Nanobody design against a ParB/Sulfiredoxin domain-containing protein

The target is a ParB/Sulfiredoxin domain-containing protein from Halobacteria.

Target sequence: MSRIDASSDSPISESPPLERRLPVRVPEERVLRDWLAREIERNAGVVDSGTVPTNATALLDALLSAKPGAAAFLWREQPIRWYRLVLDRDRFVALRPVDGPDDLLWRDVSTDGTLFGVAERVHTEGIDPLDAAGIDAEAIRTYRDELAAGTRFDPLIVRTRRGATPWFVADGNHRATAAALHALETGRYDPMPAYVAVTANPVLEPIVDRARGLLQRLAGRSIGRCGRRGP

Starting nanobody, numbered sequentially rather than by an antibody scheme: QVQLQESGGGLVQAGGSLRLSCAGSGRFNGVYLSAWFRQAPGKEREFVSSIESGDGDAVYRDSVKGRFTIARDNAANAVYLQMNSLKPEDTAVYYCAADDSPNNRNYWGQGTQVTVSS

Folding the sequences together gives this model.
């Protein structure tokens, strides 16, 4: 199965988004607090049901306890710029699962390495390939049924290096797959909200740093605020 | 489907060293990430270190960086935490964890006590 080309005539239309399409910069603490609150609501038996912490270190500890694989990048990747945005159809269909070991199950079941490709497999072959691979297919079915009943999902947690494609889902793979399946079944994509973590890109950083230095020399006085610490 | 068992805890004087081990069984080689957490009496559990199963990328809490080293031995189905230059503040029960998020599961050991005397 070939990849969905952004320039092709897709049978899937895109609904108007419920919130503004342009990205909005958001503080990291706001994202972490919202993310943890949703984890507490979603996972009654897995996450300590205590108080959502107000300090950043405690928030991070709680997130790592709930989602160690999904949240580990928060200690590793600094600085991180966070944006709230709505994923248009072309970006959504290109989303990939988190990177991981060579035998990562999401890649093995996907038609083209994307989460949309996982949904295509389910749409044509049912859930048996996911069950055989050890992916929680029941969670995907449950989320798909919720979408069909009109429920809107909380934002996905998405990662990218500045300027890079594709984007990777750090948290919400099952929800994204369910949304893709729902879109395939109905012919309509309802734009998904996301928090996007943008980190330094080692390939681009020398070029960006040189361009910034040039702009600063040409400007002669004021410089744009950028809290960059490097990759 | 994954069972974790910690060992290597004990009593040590400040400045000393301990090596914790976490033996994994079942589908341990299939987990994406292994981690160590700790919990002191009356405090919330806190992250200490993690290591990815594939490329071995390691992450450390700032307060242990330079003193602790995490390592994974896939042949032994084990994860280790080497703890050097121990401080009384390191006193806690240490837990091993494994992340198998495609199955919506995280696995935890029962913990091993580390006590650092002044």

All structures and effects on binding described here are computed predictions, not measurements.

1. Ser101→His/Asn103→Phe, in the binder's CDR3, ranks lower than the starting design, which remains the template (the best design so far). Ser101 only grazes target His174, whereas histidine reaches target Val98 and hydrogen-bonds to Asn173 and the Ala170 backbone. Phenylalanine lies against target Gly134 and Ile135 but cannot make asparagine's hydrogen bond to the Gly134 backbone. Added contacts evidently need not help, though neither edit can be blamed alone.

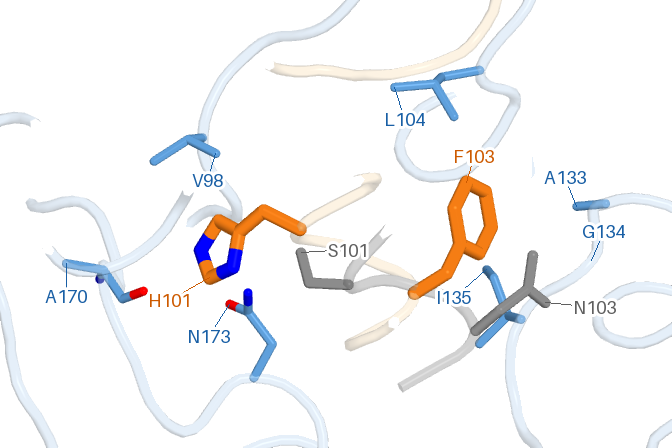
Ser101→His/Asn103→Phe near target Val98, Gly134, Ile135 and Asn173, with old side chains gray, new ones orange and target residues blue. Only one of the repeated predictions is pictured each time, with dashes for its possible hydrogen bonds; the discussion ignores those that don't recur across predictions.

2. Ser101→Pro ranks far lower than the template. The proline finds no stable partner, and the neighbouring binder Pro102 loses its backbone hydrogen bond to target His174. Two consecutive prolines restrict a loop severely, so the likely cost is a CDR3 backbone that fits the target less well.

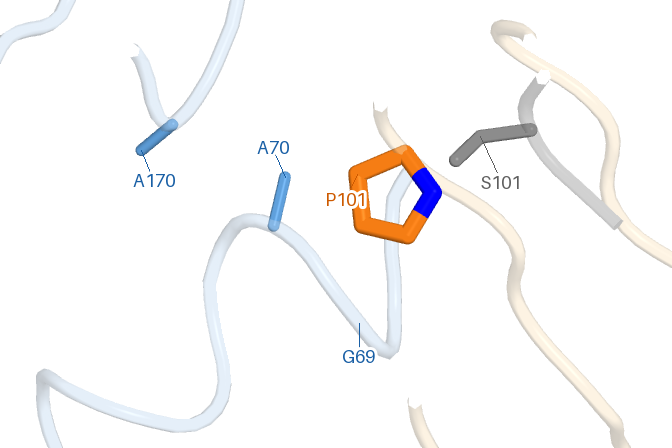
Ser101→Pro, with target Gly69, Ala70 and Ala170.

3. The CDR3 mutant Asp99→Gln is expected to be a weaker binder. Glutamine keeps the hydrogen bond to the backbone of target Gly69 but gives up contact with Pro68. The nanobody shifts, and its Pro102 loses the backbone-to-backbone hydrogen bond with target Asp136. The longer, neutral side chain may preserve its own bond only by displacing the loop.

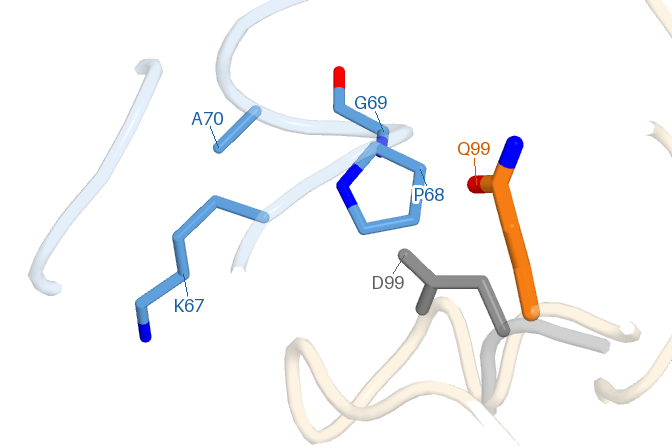
Asp99→Gln, with target Lys67, Pro68, Gly69 and Ala70.

4. With Asn104→Tyr, also in CDR3, the design ranks lower. Asparagine hydrogen-bonds to target Asp136, while tyrosine rests against target Lys67 and Asn173 instead. Binder Pro102 loses its backbone bonds to target Asp136 and His174. The bulky ring seems to rearrange this polar patch, and replacement bonds from neighbouring loop residues apparently do not compensate.

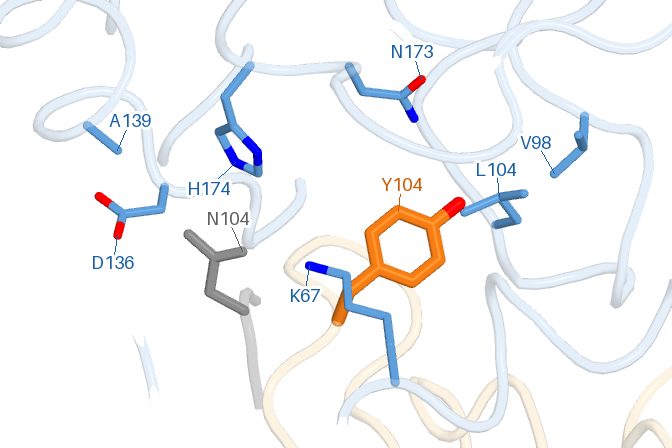
Asn104→Tyr, with target Lys67, Asp136, Asn173 and His174.

5. Tyr32→Phe/Leu33→Tyr, in CDR1, is expected to give a much weaker binder. Position 32 loses its hydroxyl and moves from target Gly69, Asp99 and Gly100 to target Pro101. Position 33 keeps target Gly69 but leaves Pro68, and CDR3 loses its backbone pairing with target Asp136. A poorer fit in one loop may thus disturb another, although the two edits' shares are unknown.

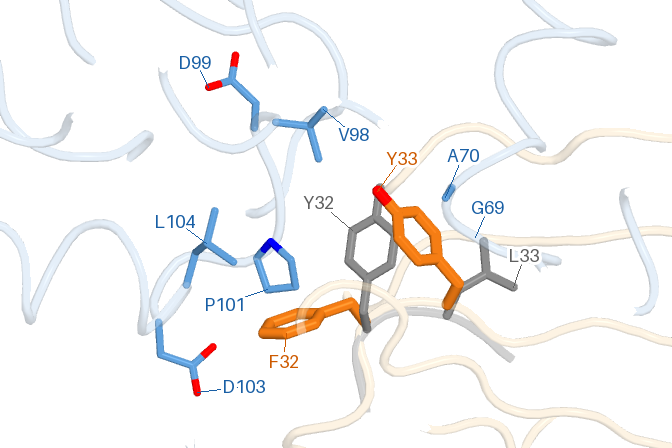
Tyr32→Phe/Leu33→Tyr, with target Gly69, Asp99 and Pro101.

6. Asn106→Gln, late in CDR3, ranks lower. Both amides hydrogen-bond to the backbone of target Ala66 and sit against Pro68, so the contacts do not explain the result. One possibility is that the longer, more flexible side chain costs more to hold in place.

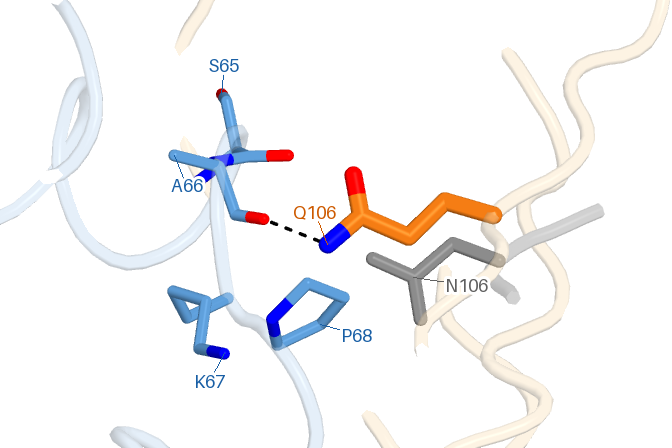
Asn106→Gln, with target Ser65, Ala66, Lys67 and Pro68.

7. The CDR3 edit Pro102→Ser is expected to weaken binding. Proline nestles among target Leu105, Trp106 and Ile135, and serine retains only Ile135 of these. The backbone bonds to target Asp136 and His174 survive, and binder Ser101 gains a hydrogen bond to target Trp106. A polar hydroxyl may be poorly suited to these hydrophobic neighbours.

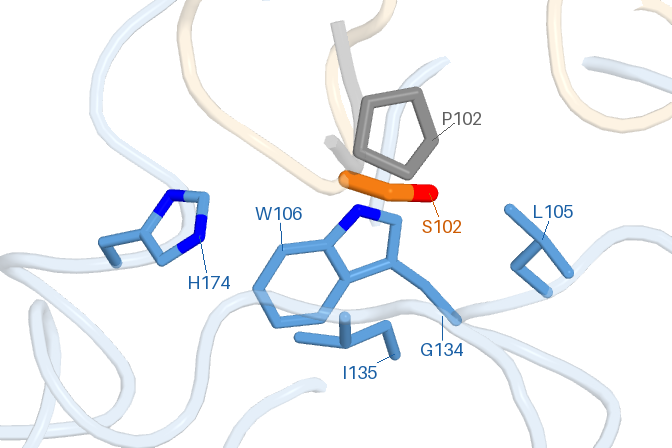
Pro102→Ser, with target Leu105, Trp106, Ile135 and His174.

8. In CDR2, Ser53→Glu ranks lower. Either side chain touches target Pro101, but in the mutant, binder Pro102 loses its backbone bonds to target Asp136 and His174. The target loop facing position 53 carries Asp99 and Asp103, so an added negative charge may be repelled and unsettle the wider interface.

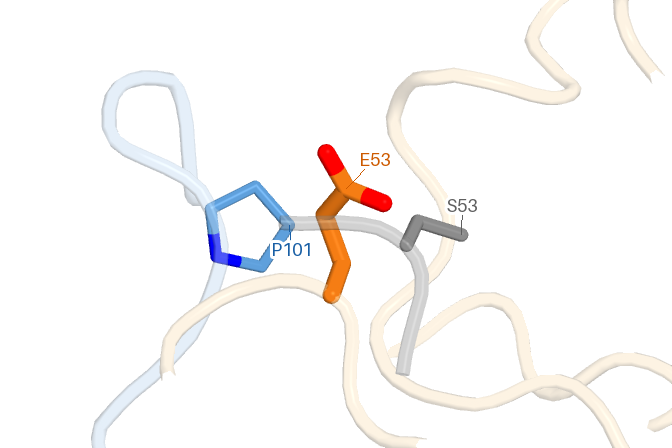
Ser53→Glu, with target Pro101.

9. Pro102→Leu yields a mutant expected to be a weaker binder. Leucine contacts target Leu104 and Trp106 but leaves Leu105 and Ile135, and its backbone bonds to target Trp106 in place of Asp136 and His174. Hydrophobicity alone appears insufficient: a larger side chain probably pushes the CDR3 backbone away from its partners.

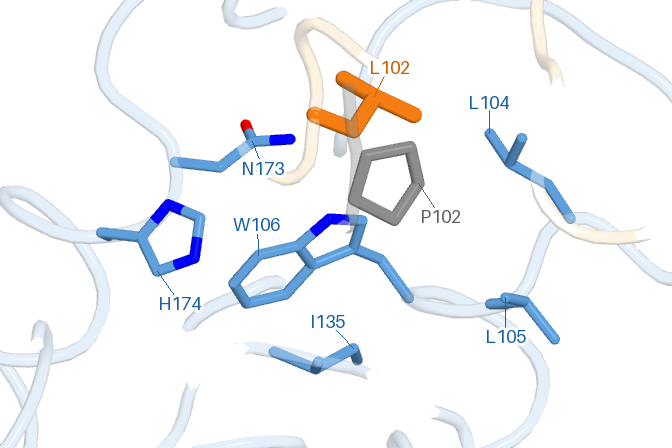
Pro102→Leu, with target Leu104, Leu105, Trp106 and Ile135.

10. Ser53→Arg ranks higher and becomes the new template. Where serine simply touches target Pro101, arginine reaches from CDR2 to form a salt bridge with target Asp103. Taken with the glutamate mutant, this suggests that the acidic target loop favors a positive neighbour over a negative one.

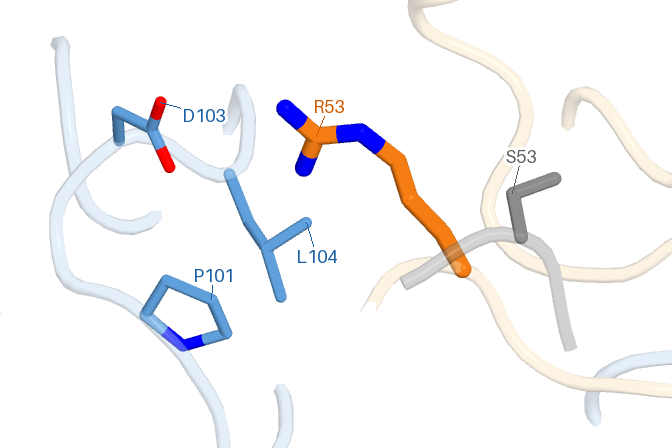
Ser53→Arg, with target Pro101, Asp103 and Leu104.

11. Leu33→Phe, in CDR1, ranks lower than the Arg53 template. The ring keeps leucine's contacts with target Pro68 and Gly69 and adds Ala72. However, binder Pro102 loses contact with target Leu105 and Ile135, along with its backbone pairing to Asp136. As with the earlier mutant containing Tyr33, an aromatic ring here may be accommodated at the expense of CDR3.

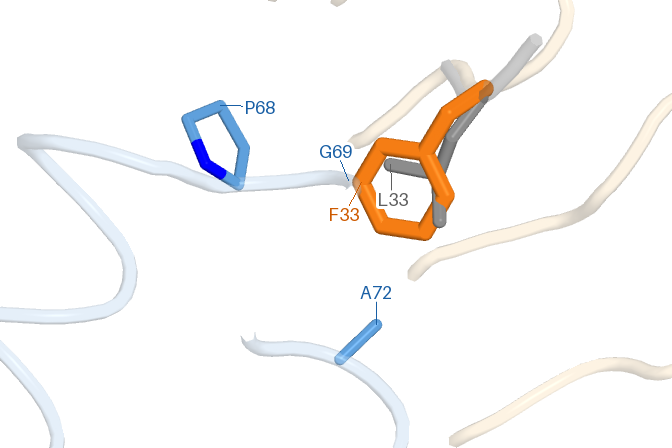
Leu33→Phe, with target Pro68, Gly69 and Ala72.

12. Asn103→Ser, in CDR3, ranks about level with the template and is not carried forward. In this background, both side chains merely brush target Gly134 and Asp136. Contacts change elsewhere, with binder Glu52 switching its salt bridge from target Arg76 to Arg159, to little net effect. Position 103 seems to tolerate either small polar residue.

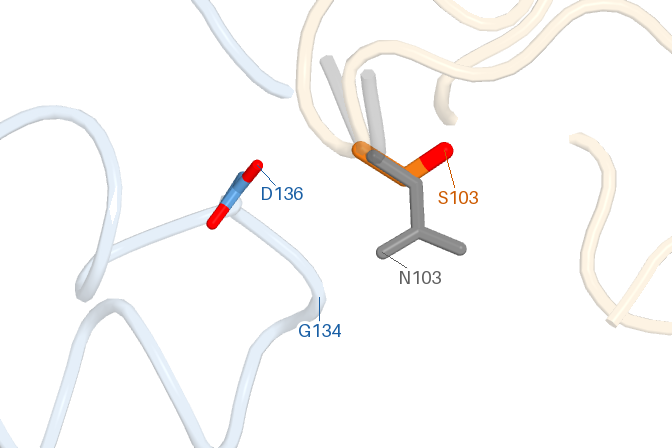
Asn103→Ser, with target Gly134 and Asp136.

13. The CDR3 mutant Pro102→Gly/Asn106→Val is expected to be a stronger binder, and both edits join Arg53 in the template. Glycine gives up proline's hydrophobic contacts but keeps the backbone bonds to target Asp136 and His174. Valine stays against target Pro68 without the hydrogen bond to Ala66. Elsewhere, binder Arg27, Asn29 and Asn104 gain hydrogen bonds to the target, while Arg53 loses its salt bridge. Glycine may let the loop settle, and valine may suit the nonpolar ring of Pro68, but neither is tested alone.

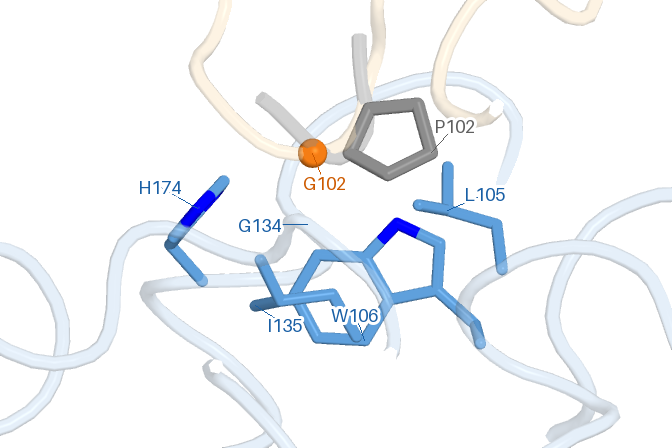
Pro102→Gly, with target Leu105, Trp106, Ile135 and His174.

14. Gly102→Ser/Val106→Ile ranks lower than this template. Serine touches target Ile135 and keeps the backbone bond to His174, but not the pairing with Asp136. Isoleucine covers target Ala66 as well as Pro68. Binder Arg27 and Asn29 lose their hydrogen bonds, and the return of the Arg53 salt bridge does not rescue the design. Extra bulk at either position could be responsible.

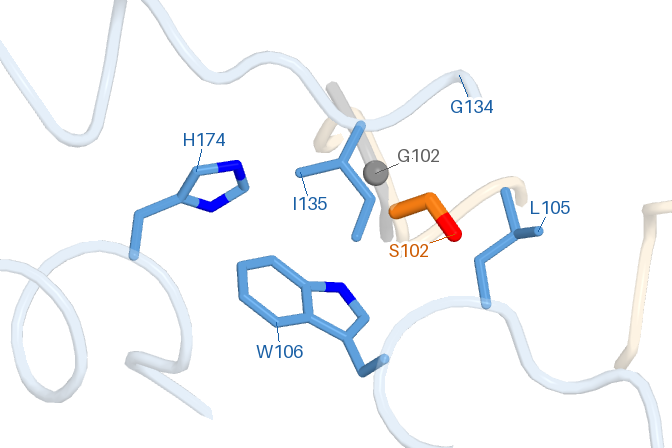
Gly102→Ser, with target Leu105, Trp106, Ile135 and His174.

15. With Gly30→Leu, in CDR1, the design ranks higher, and the edit is kept. Glycine only skims target Leu105, while leucine lies loosely near target Leu104, Leu105, Ala133 and Gly134. Binder Arg27 moves its hydrogen bond from the backbone of target Asp131 to that of Gly134, binder Asn104 gains one to target Lys67, and binder Asn29 loses its bond to target Ala133. Leucine may partly shield a nonpolar patch, but such light contacts do not settle the cause.

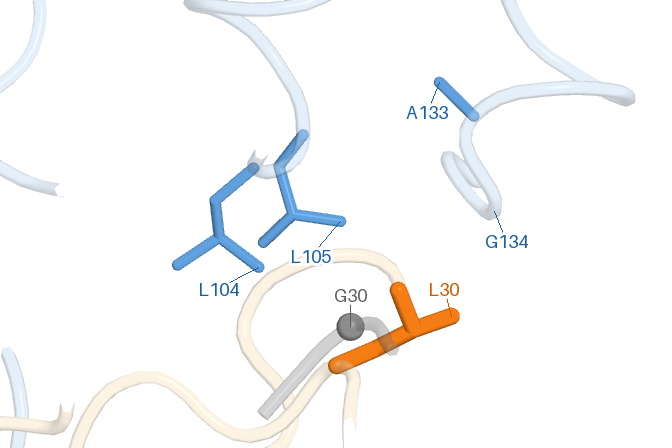
Gly30→Leu, with target Leu104, Leu105, Ala133 and Gly134.

The best design overall carries Gly30→Leu/Ser53→Arg/Pro102→Gly/Asn106→Val. It ranks far higher than the starting nanobody, and its interface is predicted with confidence.

Final sequence: QVQLQESGGGLVQAGGSLRLSCAGSGRFNLVYLSAWFRQAPGKEREFVSSIERGDGDAVYRDSVKGRFTIARDNAANAVYLQMNSLKPEDTAVYYCAADDSGNNRVYWGQGTQVTVSS

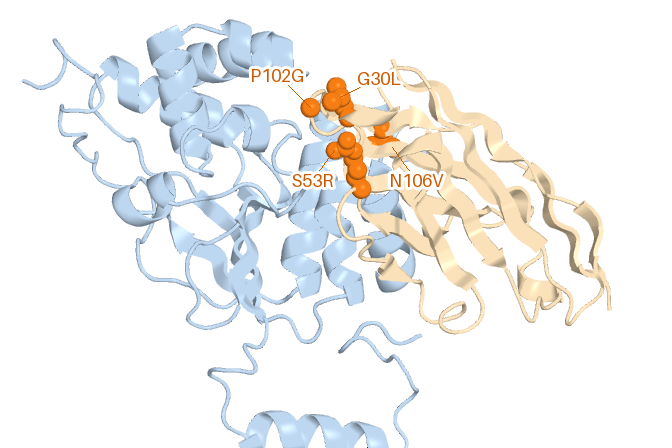
The whole final complex, with the target pale blue, the binder pale orange and the side chains that differ from the start as orange spheres.

The predictions favor a binder that covers the target's Leu64 to Arg76 stretch. Binder Phe37, Phe47, Val59 and Trp108 supply nonpolar contacts around target Leu64, Ser65 and Trp75, while binder Glu52 and Arg61 form salt bridges with target Arg76 and Asp61, respectively. These positions are never edited, so their value is inferred from the structure alone. Against target Pro68 and Gly69, the favored binder residues are moderate in size: Leu33, Asp99 and Val106.

In CDR3, the predictions favor backbone hydrogen bonds from position 102 to target Asp136 and His174, with glycine there ranking best, in combination with Val106. Small polar residues suit binder positions 101, 103 and 104. In the other loops, the preference is for leucine at 30, a retained Tyr32 and arginine at 53, although that arginine ends up against target Leu104 without its salt bridge.

The changes to avoid in the binder are proline at 101, negative charge at 53, serine or leucine at 102, aromatic rings at 33 or 104, and glutamine at 99 or 106. On this target, a new side-chain contact is not expected to help when it comes at the cost of the CDR3 backbone bonds.